Client: A tyrosine lies between an arginine and a threonine on one strand of my target, primosomal replication protein N. How does my nanobody meet that site?

Target sequence: MNRLELVACIAERDALRYTPAGIPIVAVKLQHESEQSEAGMQRQVFLDISAIAAGTIAGRLNGAELGKPYRFSGFLARKNRNSKSLVLHIVDFD

Starting nanobody: QVQLVESGGGLVQVGGSLRLSCVVSGSVDDDNDMGWYRQAPGKRREMVADINNVGDEYYAGSVKGRFTISRDNAKKTSYLQMNNVKPEDTGVYYCRLSGSNTYWGQGTQVTVSS

The predicted pose of the binder on its target:
């Protein structure tokens, strides 16, 4: 299982772009803030994560409001096979 | 310390072809994206094409099917092959390298004439 849910705002959004096969791609930077309980202690969590959407979801993400909180769902993968950076692949958001 | 130098710009007729090159000098991380942006007078700089370090290509909708980006990692060079050019392709073309930092070239003018 590789599934992540994250409530975040879109801080930055790249222009809509396309693969050679014509698949639309939108890349964003997501910002998340929460308070979490870990080992009986409260901690503030601040998270910046790169994310991408492909296909129909890319079109929706391209029109989404910056700075507005959404619930994103998807999976984590490397940016590419030679990268150590992680990217959230957005499957849906609301 | 990092410099990007574009070449290959100039005058090209509508429907013609032109190839741009961008050579990177200096020390850069291996995990980088190379790309091309363009700017017409009075307009914002817009993405044209990107290519990551493993060769995945991405295009603006206005150029897909007409332009091809490629890179040669040994030469630290990216190329933009512009085919079937249109008057709307006129502008200054900037090479971009992004990784830990983002670097831009000085730009090369492309003018499409009828």
């Amino acid at each position: 299982m590789n599934r992540l849910e994250l409530v975040a705002c879109i801080a930055e959004r790249d222009a809509l772009r396309y693969t050679p096969a014509g698949i639309p791609i939108v890349a964003v930077k997501l910002q998340h803030e929460s308070e979490q309980s870990e080992a009986g202690m409260q901690r503030q969590v601040f998270l910046d994560i790169s994310a991408i959407a492909a296909g129909t979801i890319a079109g929706r993400l391209n029109g989404a409001e910056l700075g507005k909180p959404y619930r994103f769902s998807g999976f984590l993968a490397r940016k590419n096979r030679n990268s150590k950076s992680l990217v959230l692949h957005i499957v849906d958001f609301d | 310390q990092v410099q990007l130098v574009e070449s290959g710009g100039g005058l090209v007729q509508v429907g013609g072809s032109l190839r741009l090159s961008c050579v990177v000098s200096g020390s850069v991380d291996d995990d980088n994206d190379m790309g091309w942006y363009r700017q017409a007078p009075g307009k914002r700089r817009e993405m044209v094409a990107d290519i990551n370090n493993v060769g995945d290509e991405y295009y603006a909708g206005s150029v897909k099917g007409r332009f091809t980006i490629s890179r040669d990692n040994a030469k630290k060079t990216s190329y933009l092959q512009m085919n079937n050019v249109k008057p709307e392709d006129t502008g200054v073309y900037y090479c971009r390298l992004s990784g830990s930092n983002t670097y831009w070239g000085q730009g090369t003018q492309v003018t499409v004439s009828s």

Consultant: Every structure and binding effect here is a computed prediction, with no laboratory measurement behind it. Numbering runs sequentially along each chain, without an antibody scheme. The nanobody's CDR2 lies along target Arg17 to Pro20, while CDR1 and CDR2 both reach the target loop from Lys79 to Ser85. Each variant is compared with the parent, the best design so far.

Client: What do Asp31His in CDR1 and Glu57Asn in CDR2 do?

Consultant: They are predicted to destabilize the complex. Asp31 forms a salt bridge with target Lys79 and a hydrogen bond with Ser83; histidine trades both for contact with Asn82. Position 57 still rests against target Pro20, so the lost charge pair is the likelier cause.

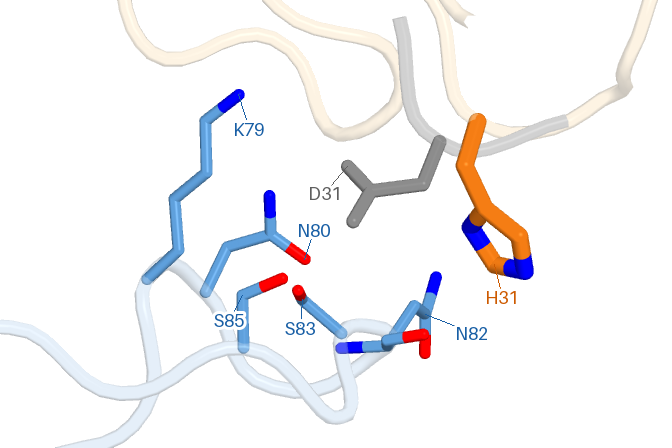
Asp31His near target Lys79, Asn82 and Ser83, with the old side chain gray, the new one orange and target residues blue. Here and below, any dashes link polar atoms that lie close in one sampled model; the text goes by what most predictions agree on, which may be fewer bonds.

Client: And Val54Ile with Tyr59Val, both in CDR2?

Consultant: The modelled interface deteriorates sharply. Isoleucine adds target Arg81 to valine's contacts with Asn80 and Asn82, and position 59 keeps its backbone hydrogen bond to target Tyr18. These contacts don't explain the drop.

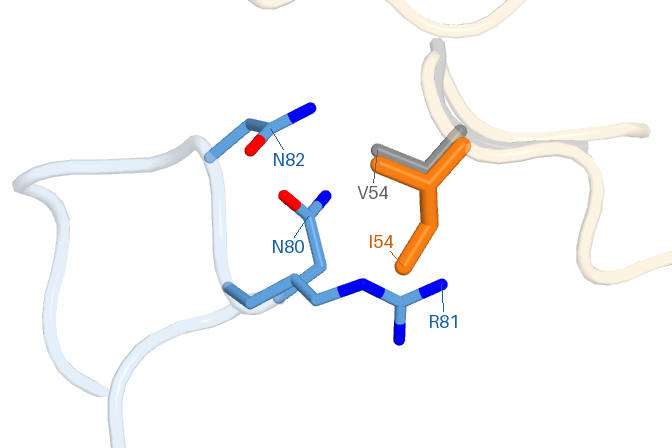
Val54Ile beside target Asn80, Arg81 and Asn82.

Client: What about Asp31Lys with Asn52His in CDR2?

Consultant: This variant comes out behind in the prediction. Lysine loses the aspartate's bonds and brings a positive charge near target Lys79, probably an unwelcome one. Asn52 only grazes target Asn80, and histidine finds no lasting partner.

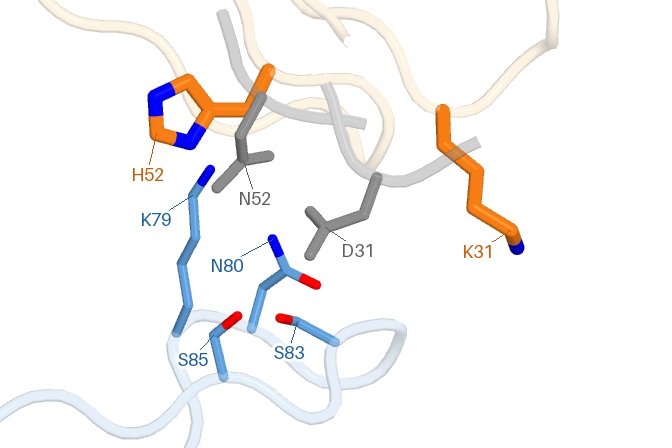
Asp31Lys and Asn52His near target Lys79, Asn80 and Ser83.

Client: How does Asp33Ser in CDR1 fare with Tyr59Leu?

Consultant: It falls far behind in the prediction. Asp33 makes a second salt bridge to target Lys79, which short, neutral serine cannot supply. Leu59 retains the backbone bond to target Tyr18 but lacks the aromatic ring, so either replacement could be responsible.

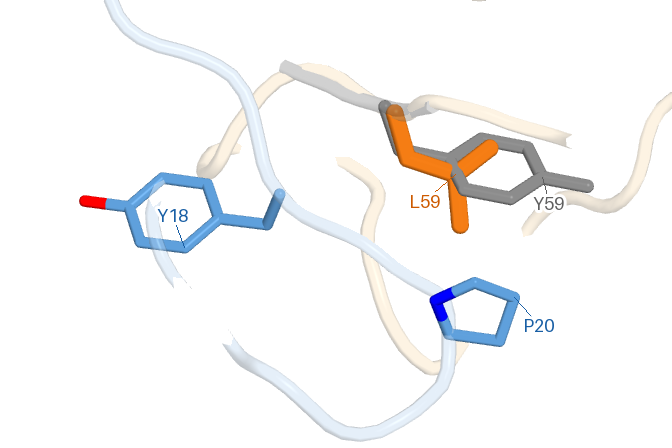
Tyr59Leu beside target Tyr18 and Pro20.

Client: Suppose Asp33Gln comes with Tyr58Asn in CDR2?

Consultant: That is predicted to destabilize the complex greatly. Gln33 merely brushes target Arg17, and both salt bridges to Lys79 disappear, including the one from the nanobody's Asp31. Tyr58 covers target Arg17, Thr19 and Ile25, whereas the smaller asparagine reaches only Arg17.

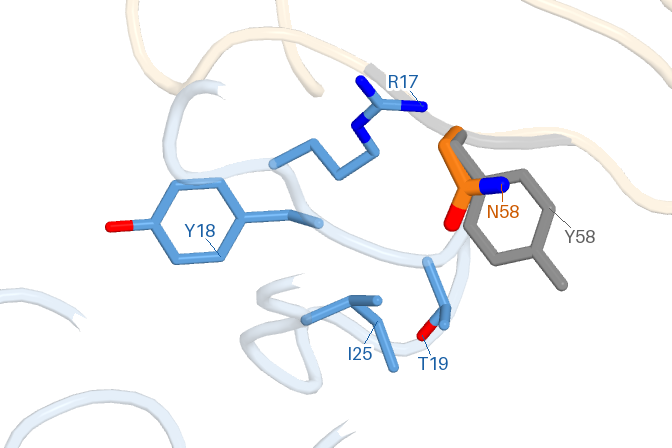
Tyr58Asn with target Arg17, Thr19 and Ile25.

Client: What happens with Asn52Asp and Tyr58His?

Consultant: The modelled interface improves, and this becomes the parent. Asp52 turns a glancing contact with target Asn80 into a hydrogen bond, and its charge plausibly suits that basic loop. His58 keeps a ring against target Arg17 and Thr19, though it lets go of Ile25. Their separate contributions are unknown.

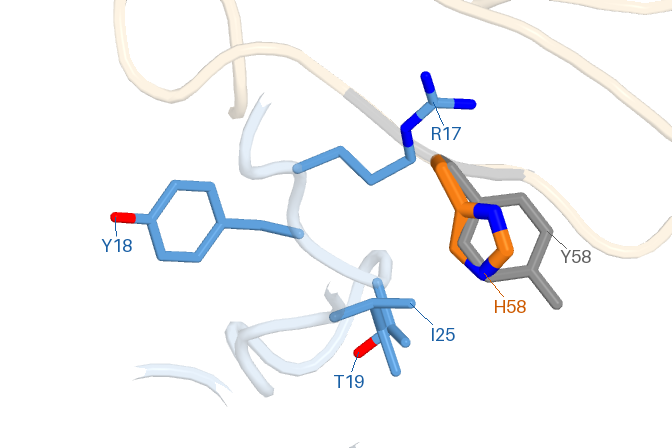
Tyr58His with target Arg17, Thr19 and Ile25.

Client: And Asp31Gln with Tyr59Ser?

Consultant: The prediction puts it well behind. Gln31 bonds to the backbone of target Asn82, giving up Lys79 and Ser83, much as histidine does. Ser59 preserves the backbone bond to target Tyr18, although removing the ring may add to the cost.

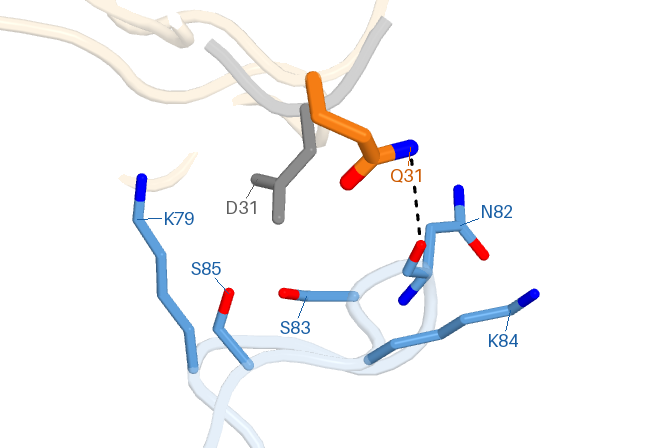
Asp31Gln near target Lys79, Asn82 and Ser83.

Client: What of Asn53Gln in CDR2 with Ser98Lys in CDR3?

Consultant: They are predicted to stabilize the complex, and both carry forward. The longer amide at 53 keeps the hydrogen bond to target Asn80, while neither serine nor lysine at 98 holds a steady target contact. The contacts leave this gain unexplained.

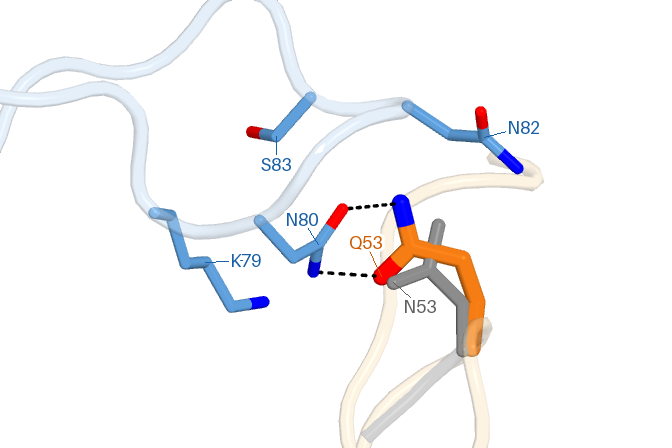
Asn53Gln near target Lys79, Asn80 and Asn82.

Client: What does Glu57Pro do alone?

Consultant: It comes out about level in the prediction, so Glu57 stays. Proline also sits against target Pro20, suggesting that this contact needs no charge. The nanobody's Gln53 gains packing with target Asn80, and His58 with Tyr18 and Ile25, without a net benefit.

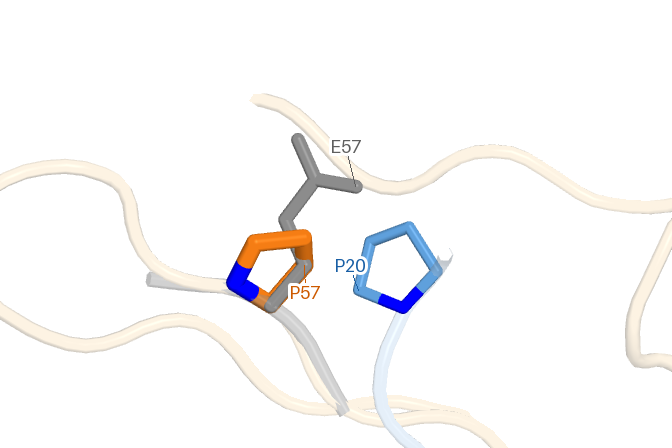
Glu57Pro against target Pro20.

Client: And Asp50Pro, in CDR2?

Consultant: It comes out ahead in the prediction and becomes the parent. Asp50 forms a salt bridge with target Arg17 in the starting design, but hardly touches it by this stage. Proline packs against that arginine, while the nanobody's Gln53 gains packing and a hydrogen bond with target Asn82, on its backbone, and His58 meets Tyr18. A rigid, nonpolar ring may seat CDR2 better than an underused charge.

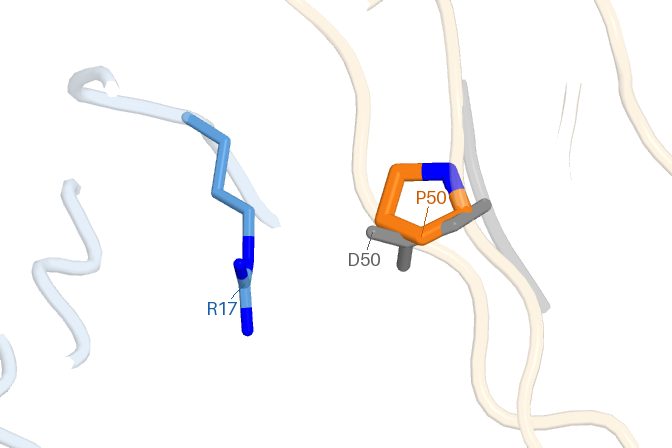
Asp50Pro beside target Arg17.

Client: What if Asp52Asn and His58Tyr restore the original residues?

Consultant: The modelled interface deteriorates. Asn52 loses the hydrogen bond to target Asn80, and its neighbour Gln53 loses its bonds to Asn80 and Asn82. In this parent His58 hydrogen-bonds to target Arg17 and touches Tyr18, Thr19 and Ile25; tyrosine forfeits that bond and the Tyr18 contact. The pair seems to support a wider polar network.

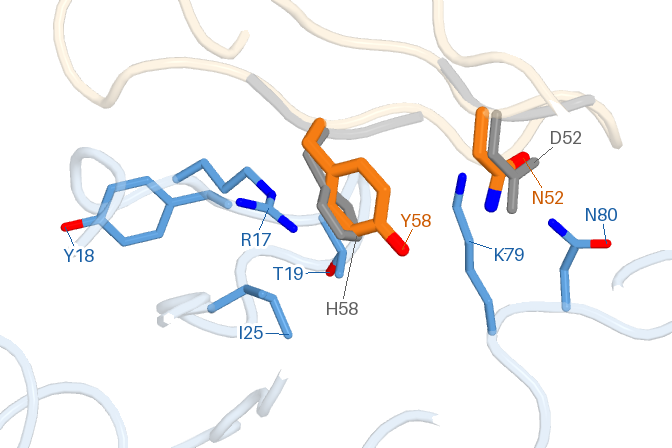
His58Tyr and Asp52Asn with target Arg17, Tyr18 and Asn80.

Client: How about Asn32Pro in CDR1 with Tyr59Leu?

Consultant: They are predicted to destabilize the complex severely. Asn32 only skims target Lys79 and Tyr59 bonds to the Tyr18 backbone, but the variant has no reliable placement, so its contacts cannot be read. Proline might distort the loop between the nanobody's two Lys79-binding aspartates.

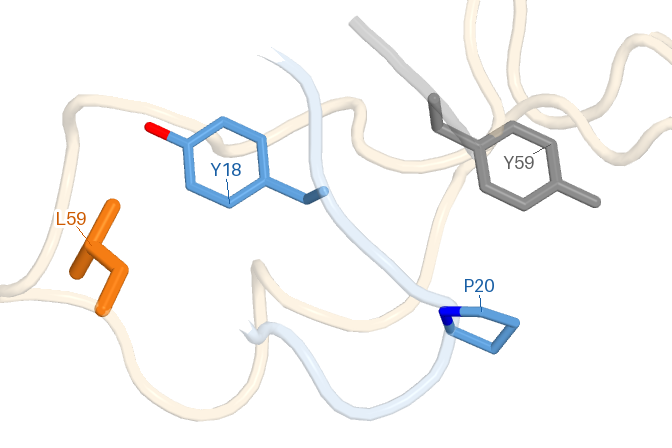
Tyr59Leu near target Tyr18 and Pro20, with the variant superimposed on the parent's pose.

Client: And Val54Gln with His58Gln?

Consultant: This pair ends up far behind in the prediction. Gln54 bonds to the backbone of target Arg81 but leaves Asn82, and Gln58 keeps the Arg17 bond but leaves Thr19. The nanobody's Asp52 and Gln53 also lose their hydrogen bonds to the target loop, which probably outweighs the new one.

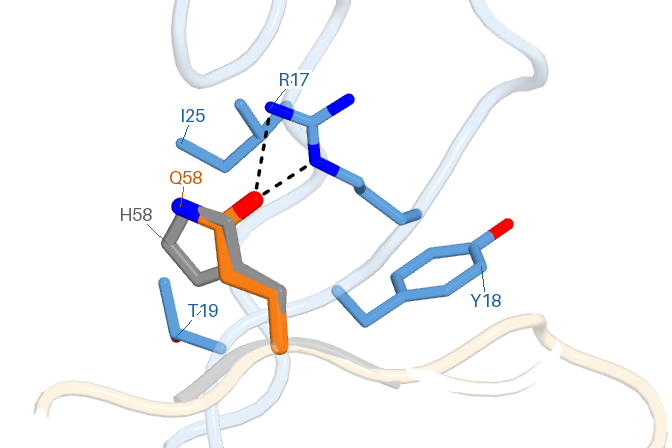
His58Gln with target Arg17, Tyr18, Thr19 and Ile25.

Client: What do Asn32Ser and Asp52Glu give?

Consultant: A modelled interface that deteriorates. Ser32 loses a faint touch on target Lys79. Glu52 still bonds to target Asn80 and now meets Lys79, but the nanobody's Gln53 swaps its Asn80 bond and its Asn82 backbone bond and packing for a different bond to Asn82. The longer acid may unsettle its neighbour.

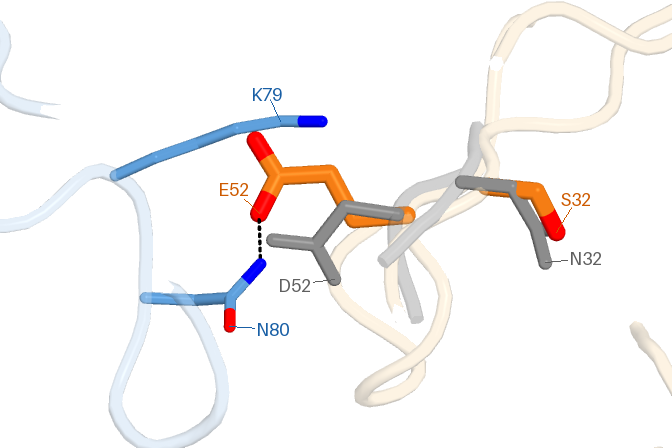
Asp52Glu and Asn32Ser near target Lys79 and Asn80.

Client: What about Tyr59Ile by itself?

Consultant: It is predicted to destabilize the complex. Isoleucine keeps the backbone bond and even packs against target Tyr18, yet the nanobody's Gln53 loses its hold on target Asn82. With no other replacement involved, the side chain at 59 evidently matters, perhaps because tyrosine helps position CDR2.

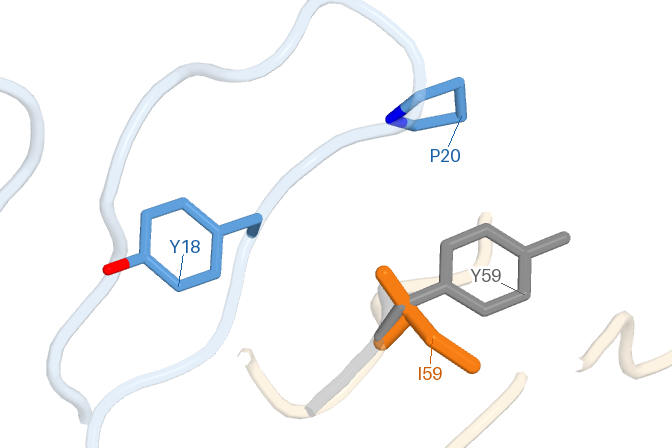
Tyr59Ile beside target Tyr18 and Pro20.

Client: And Glu57Asp with Tyr59Gln?

Consultant: The modelled interface deteriorates drastically. The parent's contacts here are with target Pro20 and the Tyr18 backbone, but no trustworthy arrangement emerges for the variant. The result fits a preference for Tyr59, though the shorter acid at 57 may contribute.

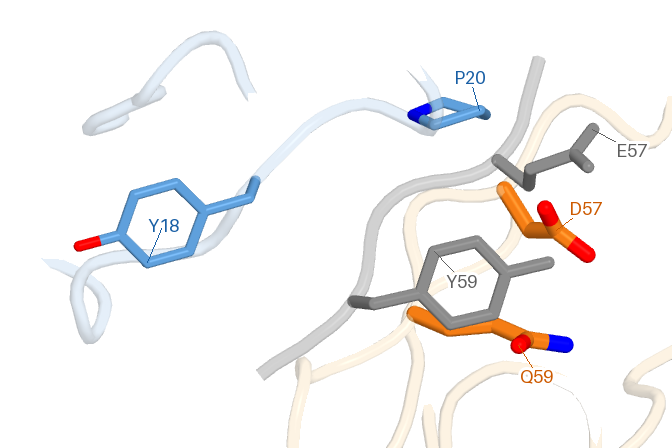
Tyr59Gln and Glu57Asp near target Tyr18 and Pro20.

Client: Which design is best overall?

Consultant: The one carrying Asp50Pro, Asn52Asp, Asn53Gln, Tyr58His and Ser98Lys. It comes out far ahead of the start in the prediction, with a confidently modelled interface.

Final nanobody: QVQLVESGGGLVQVGGSLRLSCVVSGSVDDDNDMGWYRQAPGKRREMVAPIDQVGDEHYAGSVKGRFTISRDNAKKTSYLQMNNVKPEDTGVYYCRLKGSNTYWGQGTQVTVSS

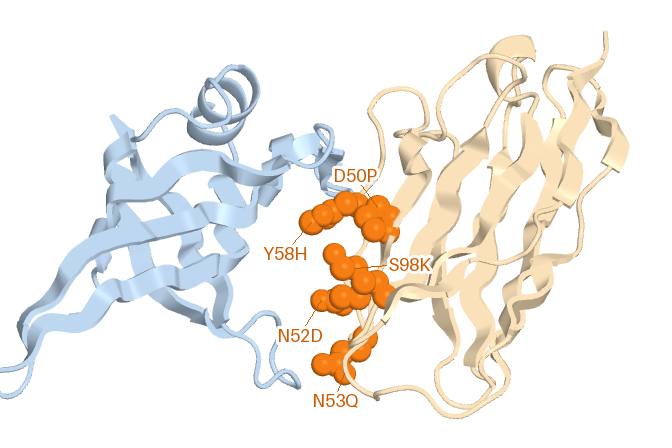
The final complex, with the target pale blue, the nanobody pale orange and side chains that differ from the start as orange spheres.

Client: So what does this target want from a binder?

Consultant: At the target loop, the predictions favor binder aspartates at 31 and 33 to pair with Lys79, the short acid Asp52 and the amide Gln53 to hydrogen-bond around Asn80 and Asn82, and compact Val54 alongside.

Along the target strand, they favor the binder's Pro50 and framework Met47 against Arg17, and His58, a small polar ring that bonds to Arg17 while covering Tyr18, Thr19 and Ile25. Binder Tyr59 and framework Lys64 meet target Tyr18, and position 57 accepts glutamate or proline against Pro20.

They argue against replacing Tyr59, even when its backbone bond survives. Removing either CDR1 acid, lengthening 52 or 54, or giving up the ring at 58 also looks unfavorable, although that evidence comes from paired replacements. Above all, they discourage gaining one contact at the expense of the hydrogen bonds around it.